A tryptophan on the first helix of profilin from Digenea is the landmark of this site, with a proline just before it and a histidine a turn further on. Around them lie profilin's tyrosine-rich N-terminal segment, its C-terminal phenylalanine and part of its sheet. The binder is a 79-residue helical miniprotein that presents its first and third helices to this surface.

Target sequence: MTTYPYYNPWEAHCRSLLENHHELEALCICDHENHILGAAYTRLEFENLSTVESYQVKPLVMLLGAAKPGKSSVYFLGDHYLVVHTDKESIAAKSGRKSLFLRTTSSLHIIGLNMESDGQGKHDGGKDAMCAIHDYFEAADF

Starting binder: SEEEREFFKRVFLDVRAMLRVVLAEKGREDLLEPFEVDVEGFSEAEMEAWAFRAMRVLLKYGSRYVSEQRRARVRGRIQ

Predicted starting complex, target first:
């Protein structure tokens, strides 16, 4: 049963954004107090993002401004990710074929996941999709 | 189509009910007026504007409530 996104406009937007940004396979949006507003996935391996809780997001968010590429890592939803890129508003990290992305706006934290299959690189495409989603929310004054 | 219109009406009612709870808790029922409108015949642009307005209000006044309602519904789905 998939009626829950329709109770919550944040969840509905997560689903719509995944439909329009195929490079990402799961998406979660929270406020700056890490209250989870909405989450969705298109790949079953990322179903656990749909049940993510604030305490699981917090360690990732705390890496903003503190992470060092190639040295910092974070445990997230059962996987250990090594940070490969970061700036003032973003983190990109890898765990094998999986990529984990964080981008922050003035009011939101946006978390994305994707996974490579059979030699098809998806990390850079995921980063680009996260930039587009960040811009989408900033244009709407989030 | 008729099916799409009925779906939007259901989403509209659910979100409006959520806004009523959140704004009542904050003593800000004065902010409900834009959401009490009849959505019959809304264009895609009007539906999007309505949704963004609802999202802004929920973010400002009801992020904890949204988070808790989402968690409760997810747990109910798992059971």

All structures here are predicted, and every outcome comes from comparing computed interfaces, not from measurement. Each mutant is built on the working design, the best-ranked sequence up to that point, and its substitutions are kept only if it ranks higher.

## Mutant 1: V11Y+R56L

Against the working design, V11Y+R56L likely ties on predicted binding. On helix 1, Tyr11 reaches target Tyr7 and Pro9, where valine had no steady contact. On helix 3, Leu56 still rests against target Phe142 but cannot make arginine's hydrogen bond to the backbone of target Ala140. A gain may offset a loss, or neither may matter much.

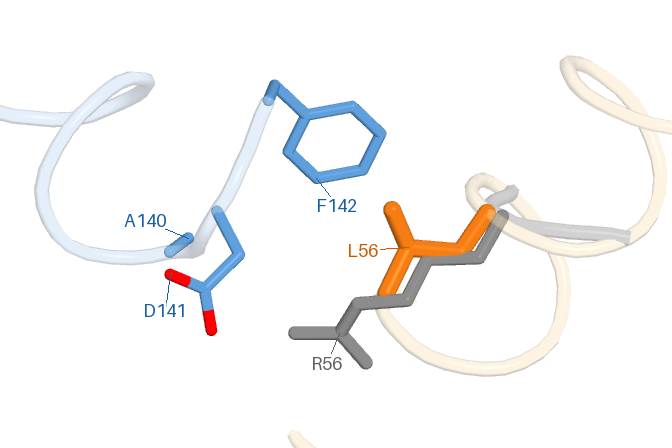
R56L beside target Ala140, Asp141 and Phe142, with the old side chain gray, the new one orange and target residues blue. Here and below, any dashes link polar atoms that lie close in one sampled model; some don't hold up in repeat predictions, and the text doesn't count them.

## Mutant 2: L59K+R70H+R71H

The variant L59K+R70H+R71H is predicted to be a far weaker binder. Binder Leu59 normally sits among target Trp10, Leu108 and Phe142, while Arg70 meets target Ile36 and Ser50, and Arg71 target Glu53. The mutant cannot be placed reliably, so its contacts are unknown. Burying a lysine's charge among hydrophobic groups is a plausible cause, but either histidine could contribute.

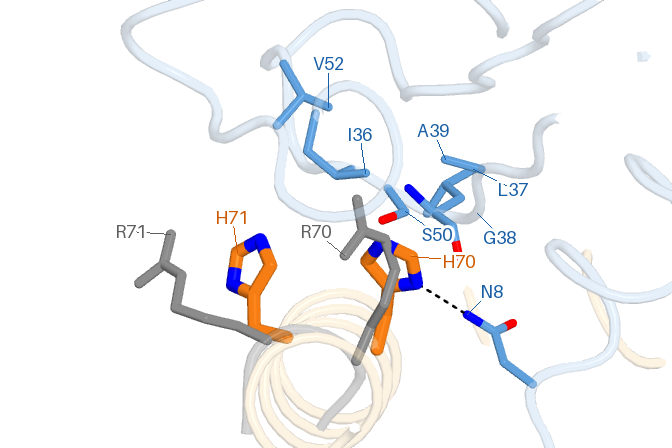
R70H+R71H with target Asn8, Ile36, Leu37 and Ser50.

## Mutant 3: G76F+R77L

G76F+R77L leaves predicted affinity about where it is. In the binder's C-terminal loop, Phe76 finds no steady partner, just like the glycine, and Leu77 gives up arginine's contact with target Tyr4. Binder Phe7 meanwhile picks up target Ala12. The contact from position 77 seems dispensable.

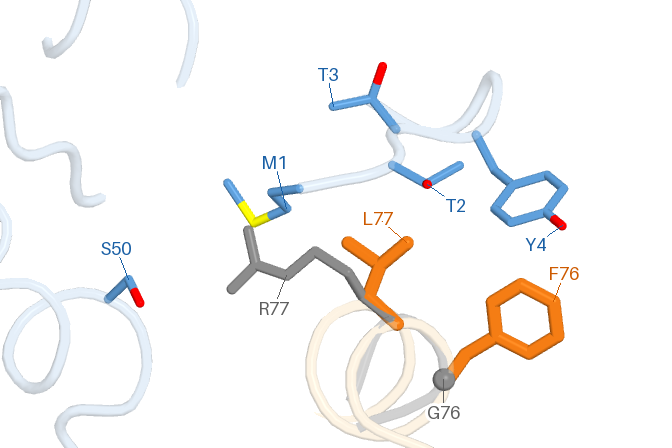
G76F+R77L with target Met1 through Tyr4, and Ser50.

## Mutant 4: F7S+R75D

With F7S+R75D, the binder's modelled affinity holds steady. Binder Phe7 has no consistent contact in this working design, Arg75 only grazes target Glu53, and neither replacement engages profilin. In this background there is apparently little to lose at either position.

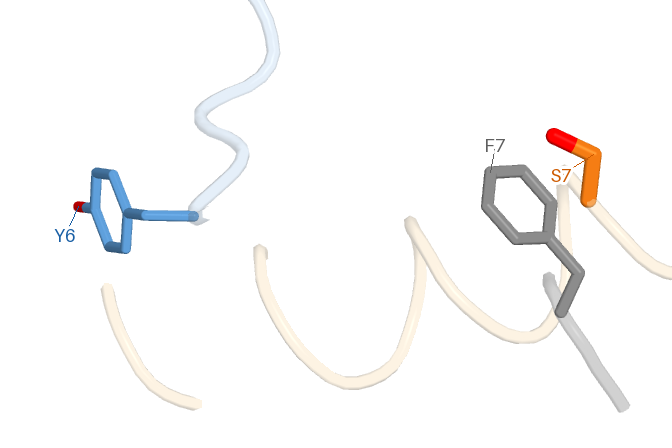
F7S with target Tyr6.

## Mutant 5: V15F+S67W+R71H

V15F+S67W+R71H appears to impair predicted binding severely. Binder Phe15 adds target Tyr7 and Asn8 to valine's Pro9 contact. Trp67 stays against target Ile36 but loses serine's hydrogen bond to that backbone, and both it and binder Arg64 leave target His35. His71 only brushes target Glu53. Bulky rings may disturb how the helices seat, though R71H, shared with mutant 2, is also suspect.

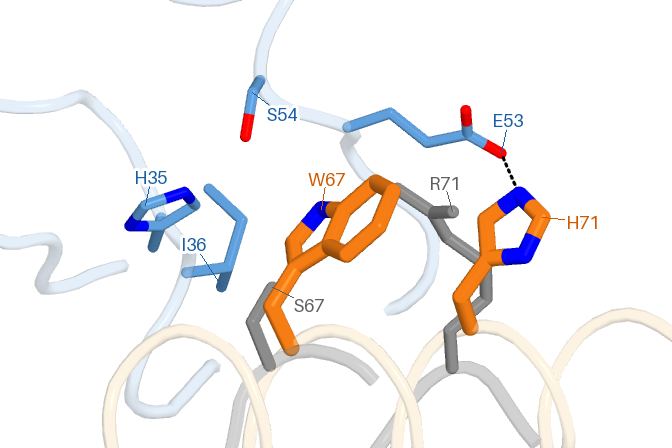
S67W+R71H with target His35, Ile36, Glu53 and Ser54.

## Mutant 6: R64E+R73H

R64E+R73H is expected to tie with the working design on binding. Binder position 64 leans on target His35 with either charge, suggesting that this contact is mostly packing. His73 reaches target Tyr6, which arginine did not, and binder Asp14 gains a hydrogen bond to the target Tyr7 backbone, while Ser67 loses its packing against target Ile36.

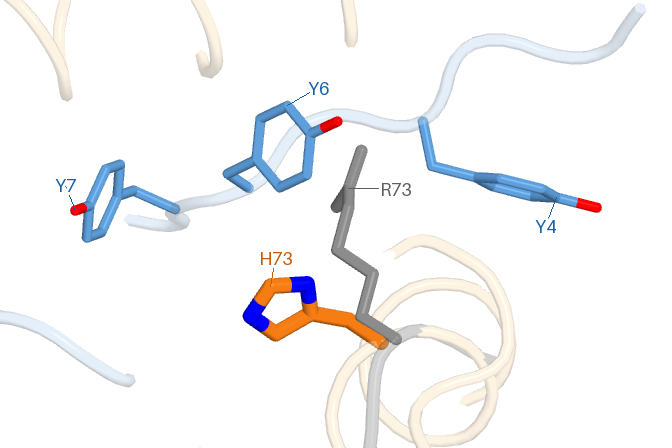
R73H with target Tyr4, Tyr6 and Tyr7.

## Mutant 7: E48I+V66S

E48I+V66S is modelled as a weaker binder than the working design. Binder Glu48 only skims target Tyr136, and isoleucine makes no steady contact. Val66 lies against target Leu37, whereas serine hardly reaches neighboring Ile36. Binder Leu59 also trades target Trp10 for Leu37, and packing on target His35 thins. Losing valine's hydrophobic surface is the likelier cause, though it is not isolated.

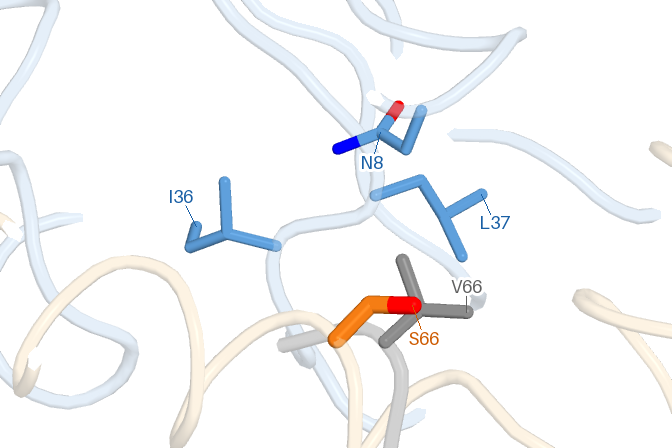
V66S with target Asn8, Ile36 and Leu37.

## Mutant 8: R56W+L59F+R77K

R56W+L59F+R77K weakens computed affinity. Binder Phe59 keeps leucine's partners and spreads to target Asp31, Leu37 and Ser107. However, Trp56 lacks the hydrogen bond to target Ala140, Lys77 leaves target Tyr4, Met55 comes off target Phe142, and Ser63 loses its bond to target His35. The larger rings may gain their contacts by crowding out those of their neighbors.

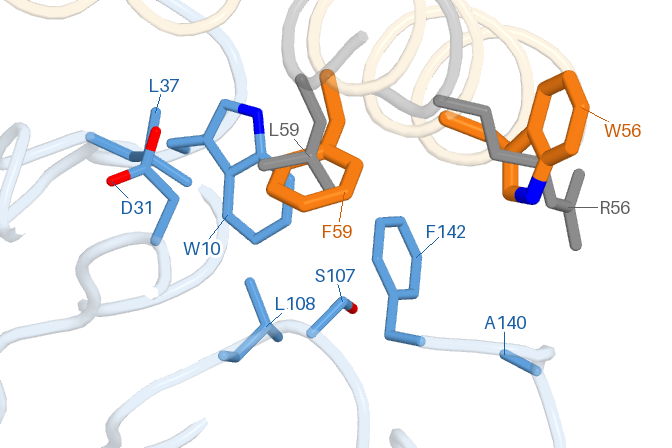
R56W+L59F with target Trp10, Asp31, Leu37, Leu108, Ala140 and Phe142.

## Mutant 9: S67E+R73Y

When the binder carries S67E+R73Y, its predicted affinity stays level. Glu67 retains target His35 and the hydrogen bond to the Ile36 backbone, and exchanges packing on Ile36 for a bond to target Ser54. Binder Tyr73, unlike arginine, lies against target Pro5 and Tyr6. The contacts do not explain why these additions bring no net gain.

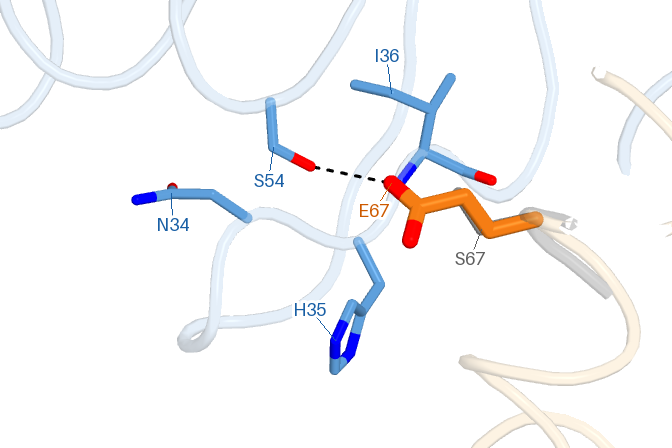
S67E with target Asn34, His35, Ile36 and Ser54.

## Mutant 10: F52S+M55I

F52S+M55I appears to damage modelled binding badly. Binder Phe52 spans target His13, Tyr136, Ala140 and Phe142, and serine reaches none of them. Ile55 keeps target Pro9 and Trp10 but lacks methionine's reach to His13 and Phe142. Together the substitutions probably empty the hydrophobic patch between profilin's terminal helices.

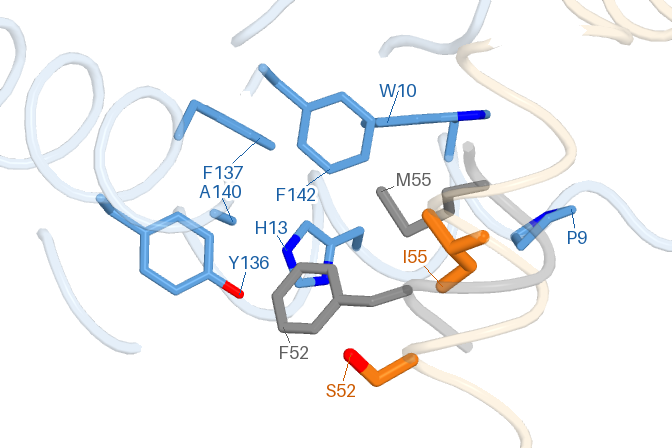
F52S+M55I with target Pro9, Trp10, His13, Tyr136, Ala140 and Phe142.

## Mutant 11: D14G+V15A+R73Y

Against the working design, D14G+V15A+R73Y likely wins on predicted binding, and all three substitutions are carried forward. Tyr73 again covers target Pro5 and Tyr6. Gly14, like the aspartate, scarcely meets profilin, and Ala15 keeps target Pro9. Binder Phe7, Arg10 and Val11 now engage target Ala12, Tyr7 and Pro9, respectively. Since R73Y only tied when paired with S67E, the smaller residues may contribute by letting helix 1 settle closer.

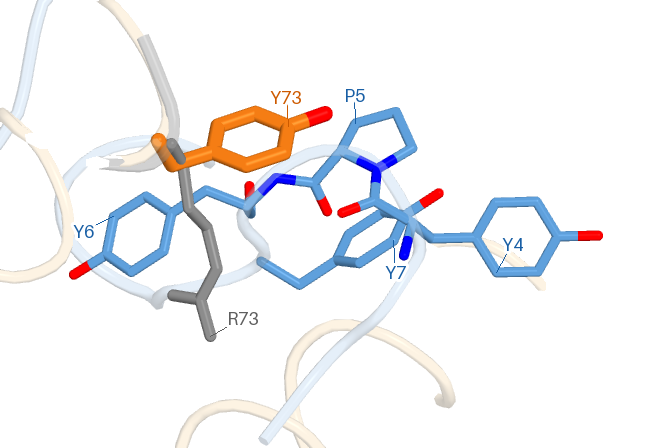
R73Y with target Tyr4, Pro5, Tyr6 and Tyr7.

## Mutant 12: L58H+S67M

The variant L58H+S67M is predicted to be a stronger binder and becomes the working design. His58 keeps leucine's contact with target Pro9 and adds a hydrogen bond to target Trp10. Met67 gives up serine's hydrogen bond but still lies along target His35 and Ile36, which may suit a flexible nonpolar chain. Helix 1 gains target His13 and Ser16, while binder Arg70 loses a salt bridge to target Glu11. Either substitution could be responsible.

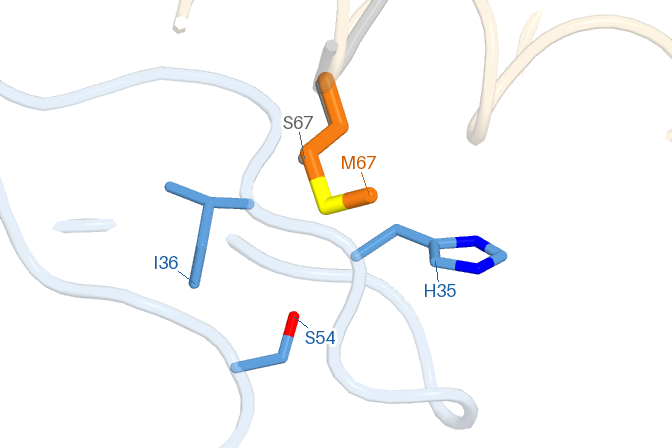
S67M with target His35, Ile36 and Ser54.

## Mutant 13: M18V+F52P

M18V+F52P sharply weakens expected affinity. Val18 loses methionine's contacts with target Asn8 and Pro9, and Pro52 retains only a trace of contact with target Phe142. Proline may also distort helix 3. Both mutants lacking binder Phe52 fare very poorly, which points to that ring, although each carries a second substitution.

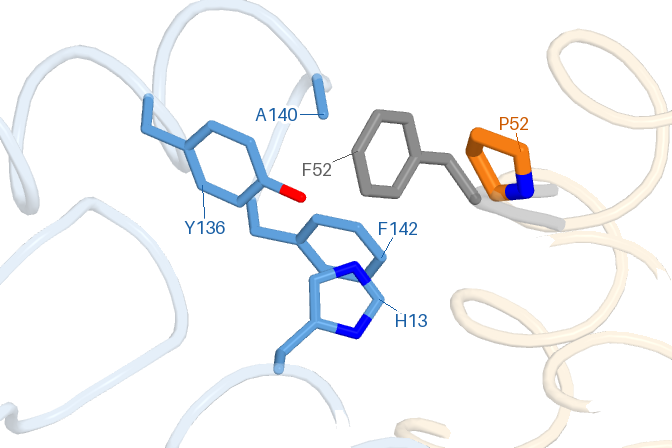
F52P with target His13, Tyr136, Ala140 and Phe142.

## Mutant 14: H58L+R77E

With H58L+R77E, computed affinity rises, and both substitutions are kept. The restored Leu58 only grazes target Pro9 and Trp10, without histidine's hydrogen bond, and position 77 has no steady contact before or after. The direct contacts thus do not explain the gain. Elsewhere, binder Arg70 recovers its salt bridge to target Glu11 and Met18 shifts from target Pro9 to Tyr6. Histidine seems unnecessary, hinting that Met67 was the useful part of mutant 12.

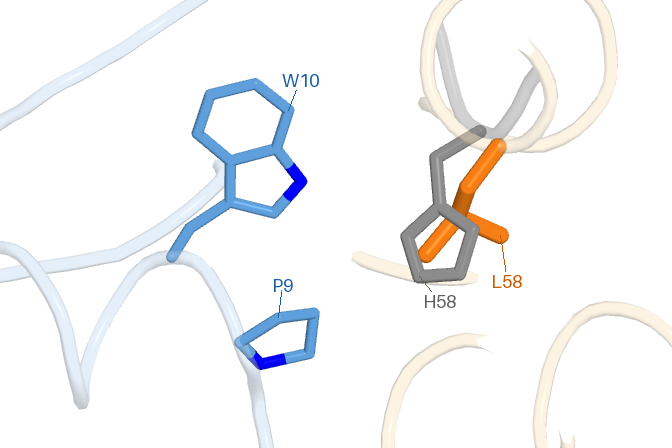
H58L with target Pro9 and Trp10.

## Mutant 15: M55Q+I78V

M55Q+I78V likely ties with the working design on modelled binding. Gln55 preserves methionine's packing on target Pro9, Trp10 and Phe142, and meets His13 through a hydrogen bond instead. Val78, like isoleucine, touches target Tyr6. A long side chain without branching near the backbone may matter more at position 55 than strict hydrophobicity.

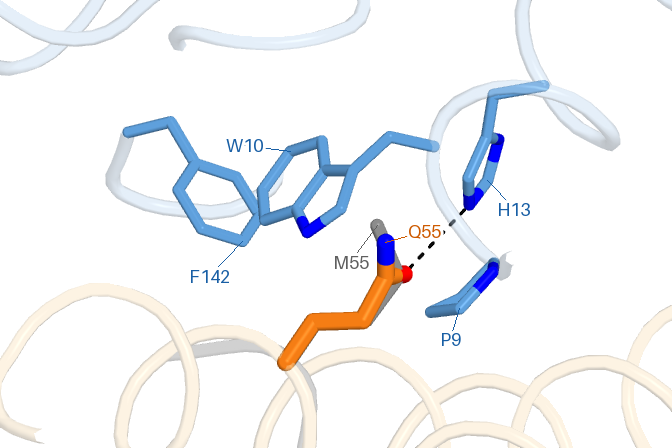
M55Q with target Pro9, Trp10, His13 and Phe142.

## Mutant 16: R10V+Q79S

R10V+Q79S is computed to be a much weaker binder. Binder Arg10 lies against target Tyr7, whereas valine just skims target Pro5, and binder Phe7 comes away from target Ala12, His13 and Ser16. Ser79 keeps the main-chain hydrogen bond to target Tyr6. Suspicion therefore falls on Val10, which is shorter than arginine and less comfortable in a helix.

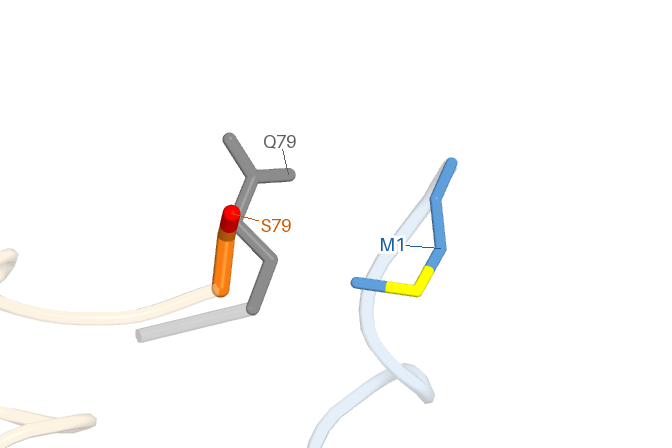
Q79S with target Met1.

## Mutant 17: F7A+R70E

F7A+R70E greatly reduces predicted affinity. Ala7 loses the ring's contacts with target Ala12, His13 and Ser16. Glu70 abandons target Ile36 and Ser50 for Tyr4, and puts a negative charge near target Glu11, formerly arginine's salt-bridge partner. The binder shifts on profilin. Lost packing and charge repulsion are both plausible causes, and they cannot be separated here.

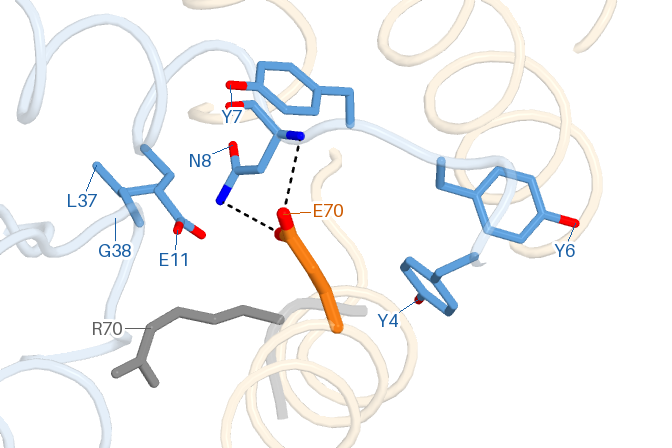
R70E with target Tyr4, Tyr6, Asn8, Glu11 and Leu37.

## Mutant 18: F7L+Y73V

F7L+Y73V appears to impair computed binding. Leu7 holds none of phenylalanine's contacts, and Val73 loses target Tyr6, as does binder Met18. Smaller aliphatic groups seem unable to stand in for the rings. Phe7 was replaceable in mutant 4, so any importance it has now presumably depends on helix 1 having engaged profilin more fully.

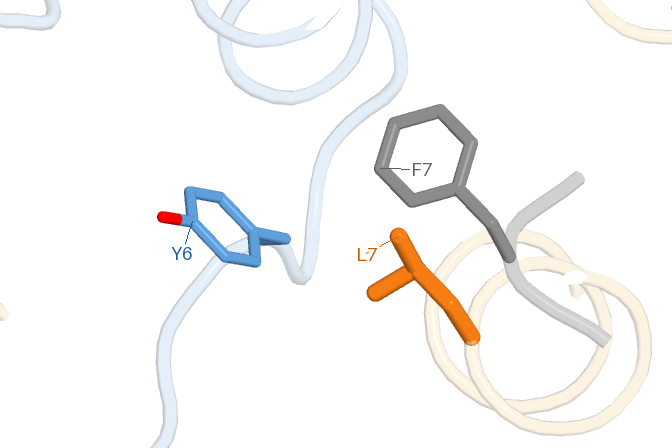
F7L with target Tyr6, the old binder laid onto the new pose.

## Mutant 19: V74A+Q79R

With V74A+Q79R, expected affinity holds steady. Ala74 loses valine's contact with target Thr51, while Arg79 keeps the main-chain hydrogen bond to target Tyr6, as glutamine and serine do. Binder Arg70 loses its salt bridge to target Glu11 and gains a bond to the target Leu49 backbone, suggesting that the bridge itself is not essential.

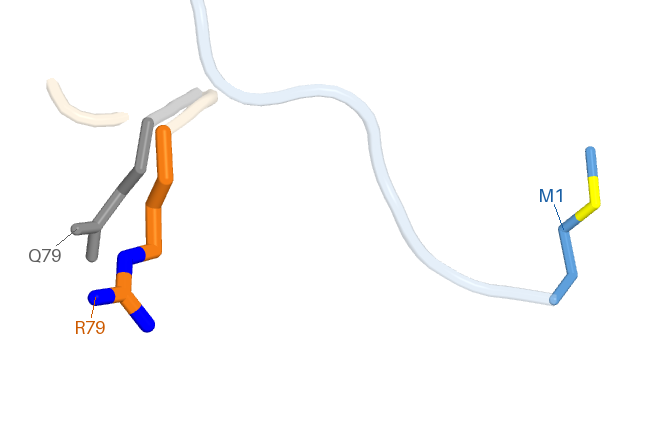
Q79R with target Met1.

## The resulting design

The best-ranked design is mutant 14, which differs from the start by D14G+V15A+S67M+R73Y+R77E. It is predicted to bind far better than the starting binder, and its interface is modelled with confidence.

Final binder: SEEEREFFKRVFLGARAMLRVVLAEKGREDLLEPFEVDVEGFSEAEMEAWAFRAMRVLLKYGSRYVMEQRRAYVRGEIQ

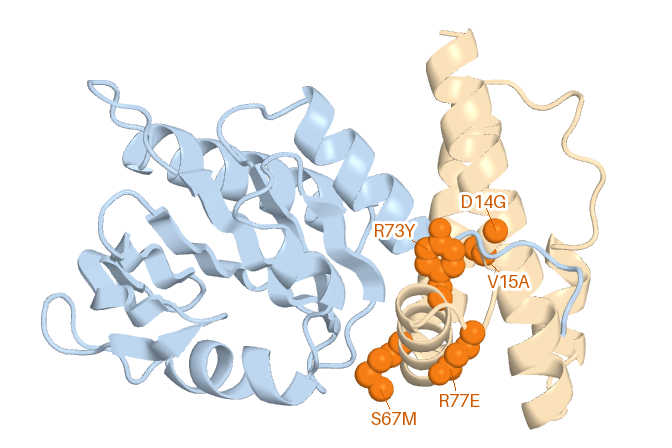
The whole final complex, with profilin pale blue, the binder pale orange and side chains that differ from the start as orange spheres.

## What this profilin wants

The predictions favor a closely fitted, largely hydrophobic face on binder helix 3, although every mutant combines substitutions, so individual roles remain inferences. Phe52 covers target His13, Tyr136, Ala140 and Phe142. Methionine or glutamine at binder position 55 and leucine at 59 meet target Trp10 and Phe142. Further along, binder Val66 and Met67 cover target His35 to Leu37, Ser63 bonds to target Asp31 and His35, and arginines at 70 and 71 complement target Glu11 and Glu53.

On helix 1, the predictions favor small residues at 14 and 15, a phenylalanine at 7 against profilin's first helix, and a long arginine at 10 against target Tyr7. Binder Tyr73 adds a ring against target Tyr6. Binder positions 64 and 74 to 79 look comparatively tolerant.

The substitutions to avoid are those found in the poorly ranked mutants: removing the ring at 52, charge or extra bulk at 59, a small polar residue at 66, tryptophan at 67, an acid at 70, histidine at 71, and shorter side chains at 7 or 10 once helix 1 is seated.